# Substitutions in a nanobody against HPr

A methionine on a helix of the bacterial phosphocarrier protein HPr sits at the center of this site, with an isoleucine beside it and a loop serine just before them. The binder is a 124-residue nanobody, numbered sequentially along its chain rather than by an antibody scheme. All structures and binding effects here are computed, not measured.

Target sequence: MTRKPHAQQPANGHAVVKDLTIVNRFGIHARPAALFVRTASQFACDIEVEKNGSTVSAKSIMGLLTLEGSQGSVIRIRARGADAKEAVAALQELIEKKFYED

Starting binder: QVQLVESGGGLVQAGDSLRLACAASGITDSLREMGWFRQAPGKEREYIARIEISGGSTYYADSVKGRYTISRDNAKNTAYLQMNSLKPEDTANYYCAAAILYRYGGELSVSLYWGQGTQVTVSS

Here is the predicted structure of the unmutated complex.
């Protein structure tokens, strides 16, 4: 049987996964949540946020506000799709910049 | 002022269905999502379903997946929760919530607005 060099895309359904610590003082409240969802929504990929076994869409205001994303919380961002790497990088930067709060 | 009014609760037997409705009024900003939470006696409020208003994307908690269906009527700013195959453990006060995107002080923000709740009681 002949093997084709590029018969199909690497079948890596692998998500881009990153654990991030919430560092801003008041955590993910109304304004940080709006910024997070706005940022995530710029990307086509599917993006989930997980904390303590609960998983919500990063593109859902209601979902994101129901996470208890207080200062010091670790959240897991999981993105699947062509722009997943860029999406995770953008969300990581937002968190590291403390949602532009102090 | 934004108001959410739930209806459709009641007393039913296990295996029955109910349909809840939540009508939103007073919306002056961007209504982005509507959803349902429930709170059983002595328990924390549970997030159970939501629907994105513009795109129709849905979420369901594992506890209700396959049994509950959320839908919307955008012309009426109303969300519906169809609840099938009800179990005694579904007994709770059911709250509608709406996520509204707005600008305050020039900054983008969001608020959740809550209804007063409608009681669903499922007897065995």
């Amino acid at each position: 049987m002949t093997r084709k060099p590029h018969a199909q895309q690497p079948a890596n359904g692998h998500a881009v996964v990153k654990d991030l610590t919430i560092v801003n003082r008041f955590g993910i409240h109304a304004r940080p949540a709006a910024l997070f969802v706005r940022t995530a929504s710029q990307f086509a990929c599917d993006i989930e946020v997980e904390k303590n076994g609960s998983t919500v869409s990063a593109k859902s205001i209601m979902g994101l506000l129901t996470l208890e994303g207080s200062q010091g919380s670790v959240i897991r961002i999981r993105a699947r799709g062509a722009d997943a790497k860029e999406a995770v990088a953008a969300l990581q930067e937002l968190i590291e910049k403390k949602f532009y709060e102090d | 002022q934004v108001q959410l009014v739930e209806s459709g609760g009641g007393l039913v037997q296990a295996g029955d269905s109910l349909r809840l409705a939540c009508a939103a009024s007073g919306i002056t900003d961007s209504l982005r999502e509507m959803g349902w939470f429930r709170q059983a006696p002595g328990k924390e409020r549970e997030y159970i379903a939501r629907i994105e208003i513009s795109g129709g994307s849905t979420y369901y908690a594992d506890s209700v997946k396959g049994r509950y269906t959320i839908s919307r009527d955008n012309a009426k700013n109303t969300a519906y929760l169809q609840m099938n195959s009800l179990k005694p453990e579904d007994t709770a006060n059911y709250y509608c919530a709406a996520a509204i995107l707005y600008r305050y002080g020039g900054e983008l923000s969001v608020s959740l607005y809550w209804g007063q709740g409608t009681q669903v009681t499922v007897s065995s």

Initially, binder Phe37, Tyr47, Arg50 and Leu112 surround target Met62, while binder Arg32, Ala99 and Val110 meet target Ile61. Binder Glu33 touches both target residues, and binder Glu107 forms a salt bridge with target Arg31.

## 1. E33D+Y59I

The prediction is that E33D+Y59I greatly weakens binding relative to the starting design. Binder Glu33, in CDR1, hydrogen-bonds to target Ser60 and the backbone of Ile61 and Met62, while binder Tyr59, in CDR2, only grazes target Thr55. The variant has no reliable bound structure. Aspartate may be too short for those bonds, though the substitutions are not separated.

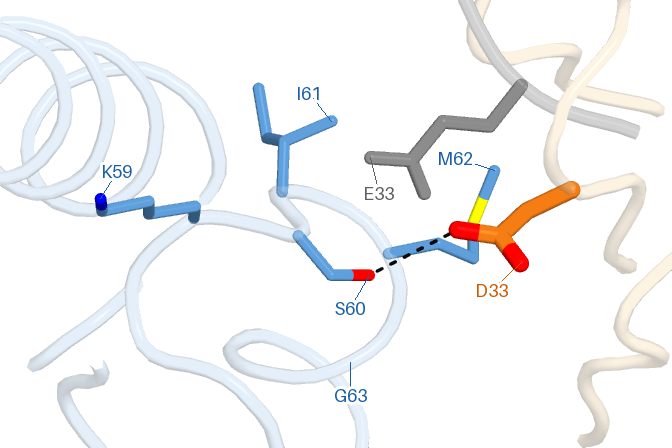
E33D beside target Ser60, Ile61 and Met62, with the old side chain gray, the new one orange and target residues blue. The close-ups each come from a single predicted structure, whose polar contacts are dashed; the discussion ignores those that don't recur across predictions.

## 2. E33N

Against the target, E33N is predicted to perform far worse than the current lead, still the starting design. This substitution alone leaves the binder's placement uncertain. Asparagine is shorter than glutamate and neutral, so it probably makes a poor partner for target Ser60 and the backbone at the start of the helix.

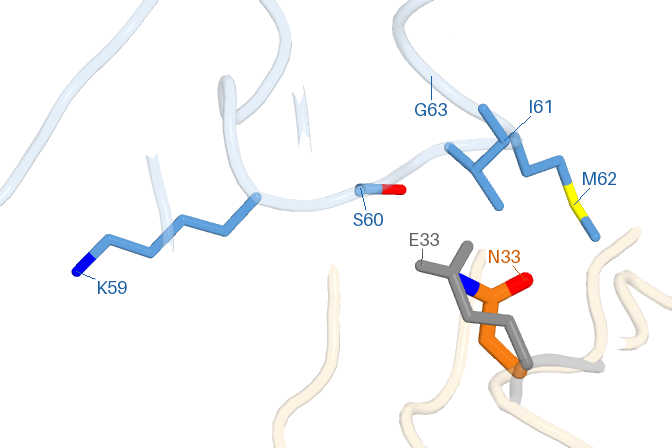
E33N beside target Ser60, Ile61 and Met62.

## 3. A97N+V110I

The computed effect of A97N+V110I on binding is strongly unfavorable. In the lead's CDR3, Ala97 brushes target Met62 and Val110 rests against target Ala30, Ala34 and Ile61. No dependable complex emerges for the variant. A polar amide near methionine, extra bulk against the helices, or both could be responsible.

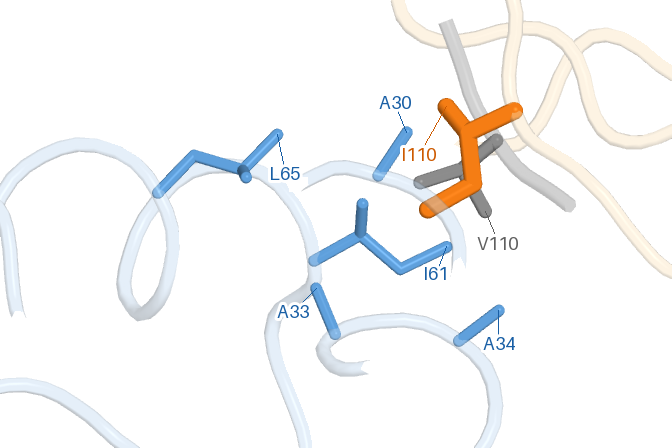
V110I among target Ala30, Ala34 and Ile61.

## 4. A99F

Variant A99F, modelled against the target, shows a large loss in affinity. Binder Ala99, in CDR3, touches only target Ile61, whereas phenylalanine also reaches Met62 and Leu65. However, the binder shifts: its Arg32 and Glu33 stop packing against target Ile61, and its Tyr47 leaves target Met62. The ring seems to gain contacts by displacing its neighbors.

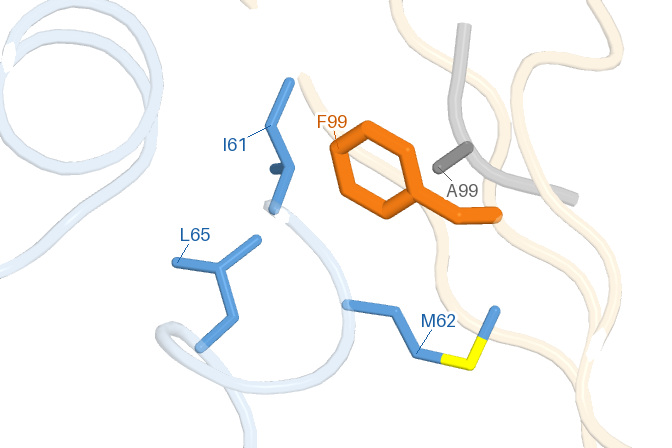
A99F with target Ile61, Met62 and Leu65.

## 5. E33H+A99Y

I expect E33H+A99Y to weaken binding severely. It replaces the binder's hydrogen-bonding glutamate and puts a ring where alanine meets target Ile61, and the variant cannot be placed with confidence. Given the single substitutions already tried at these positions, either change might suffice.

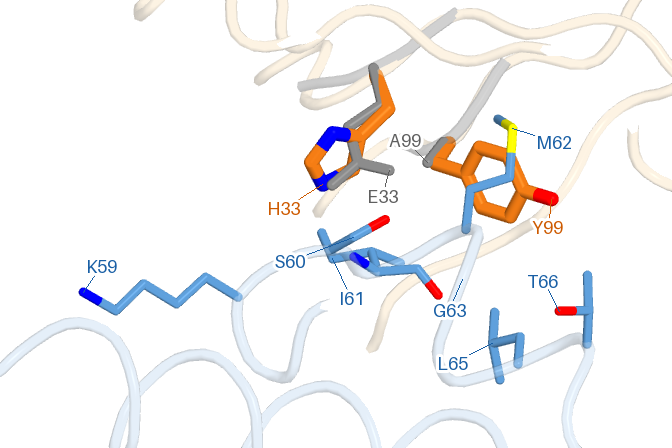
E33H+A99Y laid onto the earlier design's pose, near target Ser60, Ile61, Met62 and Leu65.

## 6. E33D+A97V

In the model, E33D+A97V performs far worse than the current lead. The binder's carboxylate near target Ser60 loses reach, and its side chain near target Met62 grows. With no trustworthy structure the cause stays open, but the result again fits a need for glutamate's length.

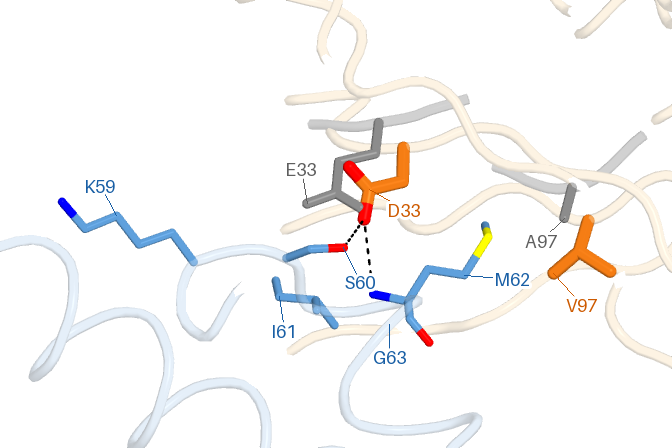
E33D+A97V around target Ser60, Ile61 and Met62.

## 7. G35Y+L101G

For G35Y+L101G, the predicted effect on binding is very unfavorable. Binder Gly35, in CDR1, lightly touches target Met62, as binder Leu101, in CDR3, does target Ala34. The variant's binding arrangement is unresolved. Tyrosine may not fit in the glycine's space, and the new glycine may loosen CDR3.

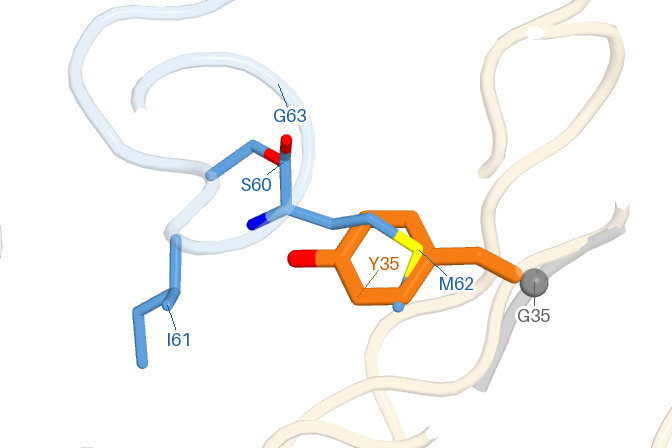
G35Y laid onto the earlier design's pose, beside target Ile61, Met62 and Gly63.

## 8. G35F+L108I

Variant G35F+L108I gives a steep drop in computed affinity. Another ring replaces binder Gly35 near target Met62, and the branching changes at binder Leu108, a CDR3 residue lying against target Ala34 and Arg38. No credible complex results. Crowding at binder position 35 would explain this variant and the previous one, but neither isolates it.

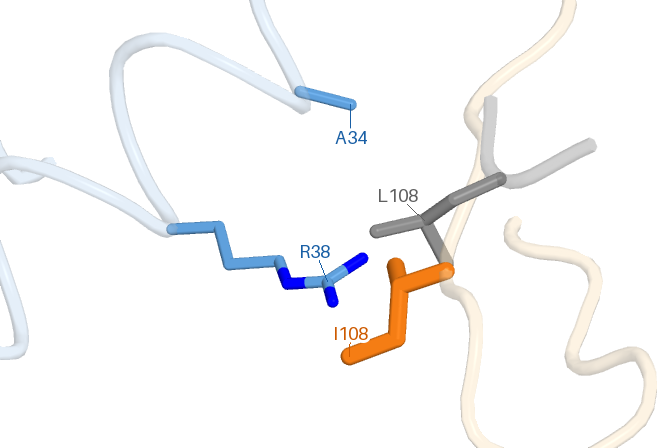
L108I with target Ala34 and Arg38.

## 9. Y59M

The expectation is that Y59M leaves binding about unchanged. The binder tyrosine's faint contact with target Thr55 disappears, and methionine finds no lasting partner. Elsewhere, binder Arg32 gains a hydrogen bond to the backbone of target Lys59. The substituted position appears tolerant in this background, and the starting design remains the lead.

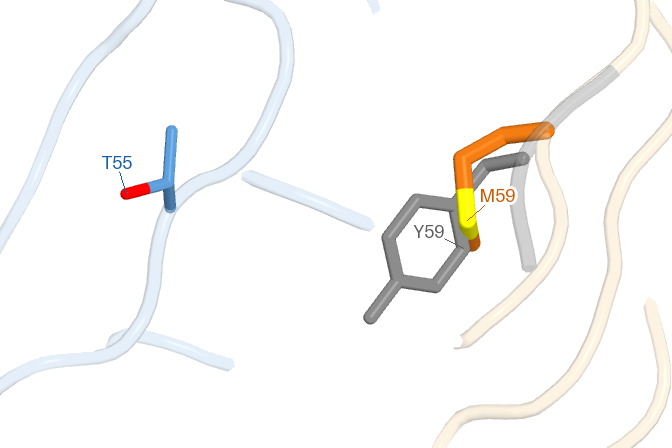
Y59M near target Thr55.

## 10. R32Y+S111A

Against HPr, R32Y+S111A is predicted to perform better than the current lead. In CDR1, binder Arg32 contacts only target Ile61. Tyrosine keeps that contact, adds target Val37 and hydrogen-bonds to the backbone of target Lys59, as suits a nonpolar ring with a polar tip. Binder position 111, in CDR3, has no persistent contact before or after, so tyrosine is the likelier contributor, though it is not isolated. Both substitutions are carried forward.

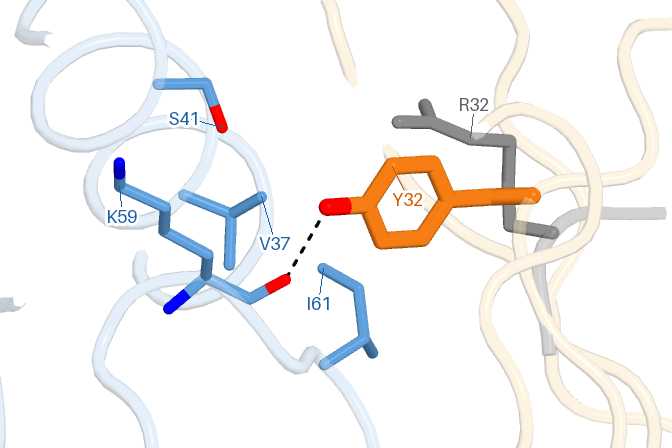
R32Y with target Val37, Ser41, Lys59 and Ile61.

## 11. E33Q+L101S

The modelled effect of E33Q+L101S on the new lead's binding is strongly unfavorable. Glutamine keeps the length of binder Glu33 but not its charge, while serine replaces a leucine that skims target Ala34 and Ile61. The variant lacks a reliable placement. Charge may therefore matter alongside reach, although L101S could share the blame.

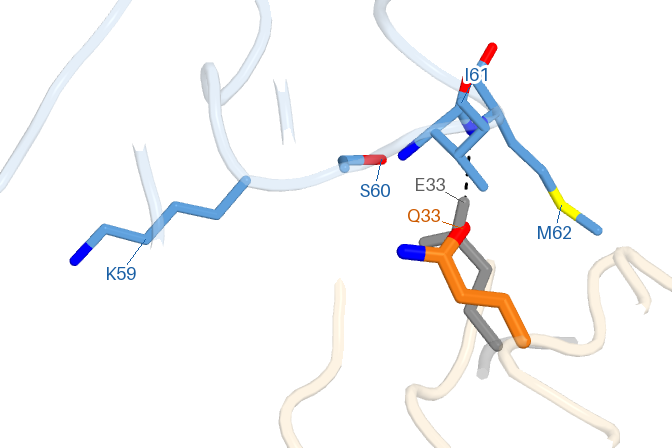
E33Q beside target Ser60, Ile61 and Met62.

## 12. G55S

Variant G55S shows a large predicted loss in affinity. Neither residue at this binder CDR2 position holds a target contact. Elsewhere, binder Glu33, Tyr47 and Ala97 lose packing against target Ile61, Gly63 and Met62 respectively, while binder Arg50 gains it against that methionine. Direct contacts do not explain the result, but the loop may need glycine's backbone freedom.

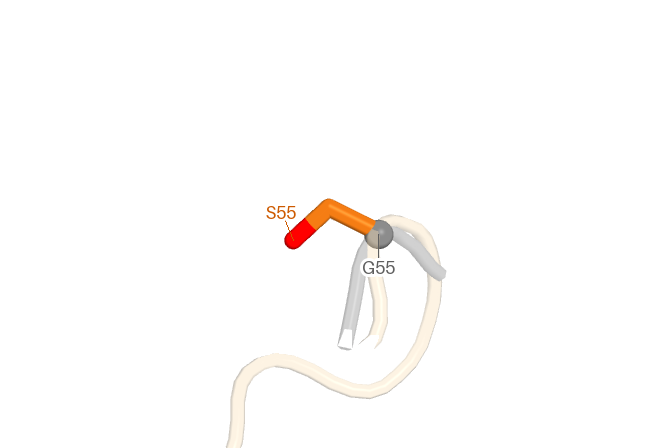
G55S, with the old binder laid onto the new pose and no target residue close enough to draw.

## 13. V110A

The prediction is that V110A greatly strengthens binding. In CDR3, alanine gives up valine's contacts with target Ala30 and Ala34 and keeps Ile61. Binder Tyr47 leaves target Thr66, settles against target Val56 and Ser60, and hydrogen-bonds to that serine, while binder Arg50 loses its own bond to it. Less bulk plausibly lets the whole binder seat better. V110A joins the current lead.

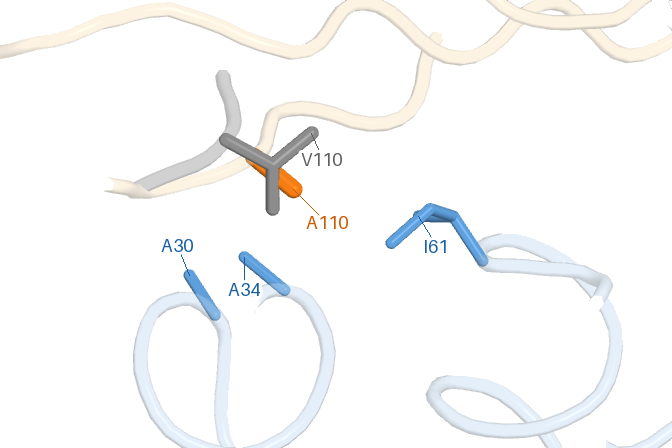
V110A with target Ala30, Ala34 and Ile61.

## 14. Y32D

By computation, Y32D performs far worse than the current lead. Aspartate scarcely reaches target Ile61 and loses the tyrosine's hold on target Val37 and Lys59. Binder Tyr47 also releases target Ser60, and binder Arg50 moves its hydrogen bond from the target Lys59 backbone to that serine. A short, charged side chain seems ill suited to this nonpolar patch.

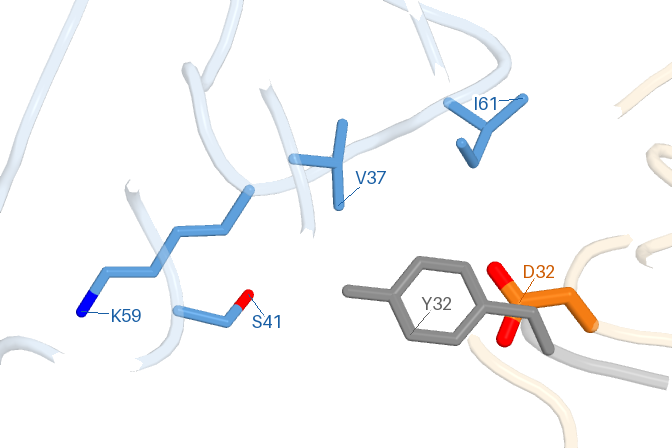
Y32D with target Val37, Lys59 and Ile61.

## 15. M34P+A97V

The expected effect of M34P+A97V on binding is very unfavorable. Local contacts change little: binder position 34, in CDR1, still grazes target Met62, and binder position 97 still lies against it. Yet binder Tyr32 loses target Val37, Lys59 and Ile61, and gains elsewhere, including a hydrogen bond from binder Glu52 to target Ser57, do not compensate. Proline may distort CDR1, but valine could also contribute.

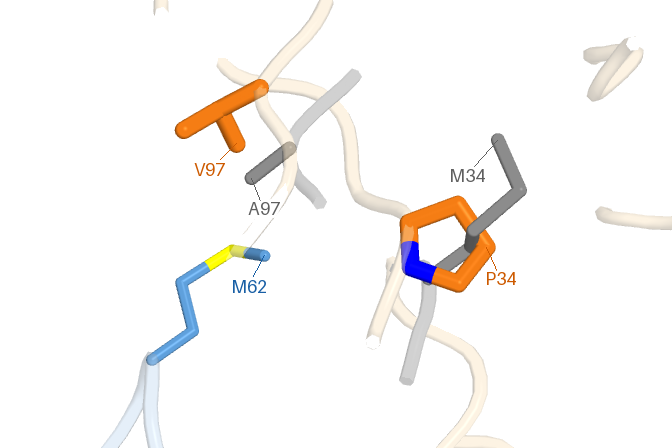
M34P+A97V around target Met62.

## 16. Y32M

Variant Y32M, modelled against the target, shows a loss in affinity. Methionine retains target Ile61 but not the contact with Val37 or the backbone bond to Lys59, and binder Tyr47 again leaves target Ser60. The penalty is smaller than for aspartate, consistent with nonpolar packing supplying part of what tyrosine offers.

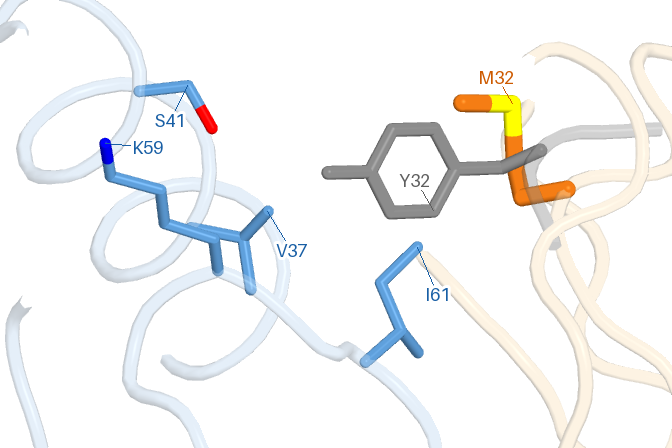
Y32M with target Val37, Lys59 and Ile61.

## 17. A99F

On the current lead, I expect A99F to weaken binding greatly. Phenylalanine again extends from target Ile61 to Met62 and Leu65. This time binder Tyr47 and Arg50 lose packing against target Val56 and Lys59 respectively, and binder Tyr59 loses a hydrogen bond that the lead makes to target Glu48. In both backgrounds, the ring appears too bulky for the surrounding contacts to survive.

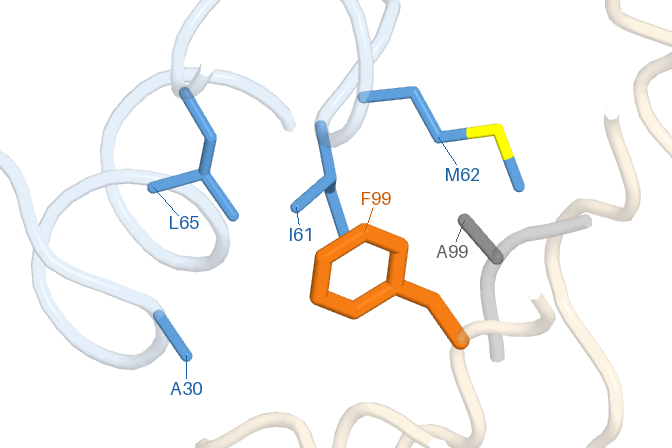
A99F among target Ala30, Ile61, Met62 and Leu65.

## The resulting design

The best design carries R32Y+S111A+V110A and is predicted to bind far better than the start, with a confidently modelled interface.

Final binder: QVQLVESGGGLVQAGDSLRLACAASGITDSLYEMGWFRQAPGKEREYIARIEISGGSTYYADSVKGRYTISRDNAKNTAYLQMNSLKPEDTANYYCAAAILYRYGGELSAALYWGQGTQVTVSS

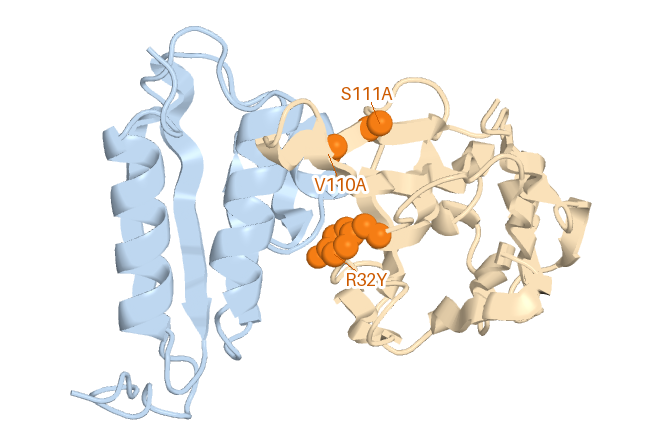
The whole final complex, with the target pale blue, the binder pale orange and side chains that differ from the start as orange spheres.

## What HPr wants from a binder

The predictions favor glutamate at binder position 33, bonded to target Ser60 and the backbone of Ile61 and Met62. The first turn of a helix exposes backbone NH groups, which suit a carboxylate long enough to reach them. At binder position 32 they favor tyrosine, which covers target Val37 and Ile61 while bonding to the Lys59 backbone.

Binder Phe37, Tyr47, Ala97 and Leu112 form a largely nonpolar enclosure for target Met62. Binder Glu107 pairs with target Arg31, and binder Leu108 lies against target Ala34 and Arg38. None of these binder residues is tested alone.

Facing target Ile61, the predictions favor small side chains, with alanine at binder positions 99 and 110. They argue against replacing binder Glu33 or Gly55, and against aspartate at binder position 32 or a ring at 99. Paired substitutions also cast doubt on rings at binder position 35, proline at 34 and larger residues at 97. On this surface, added bulk can win local contacts while costing the fit of the wider interface.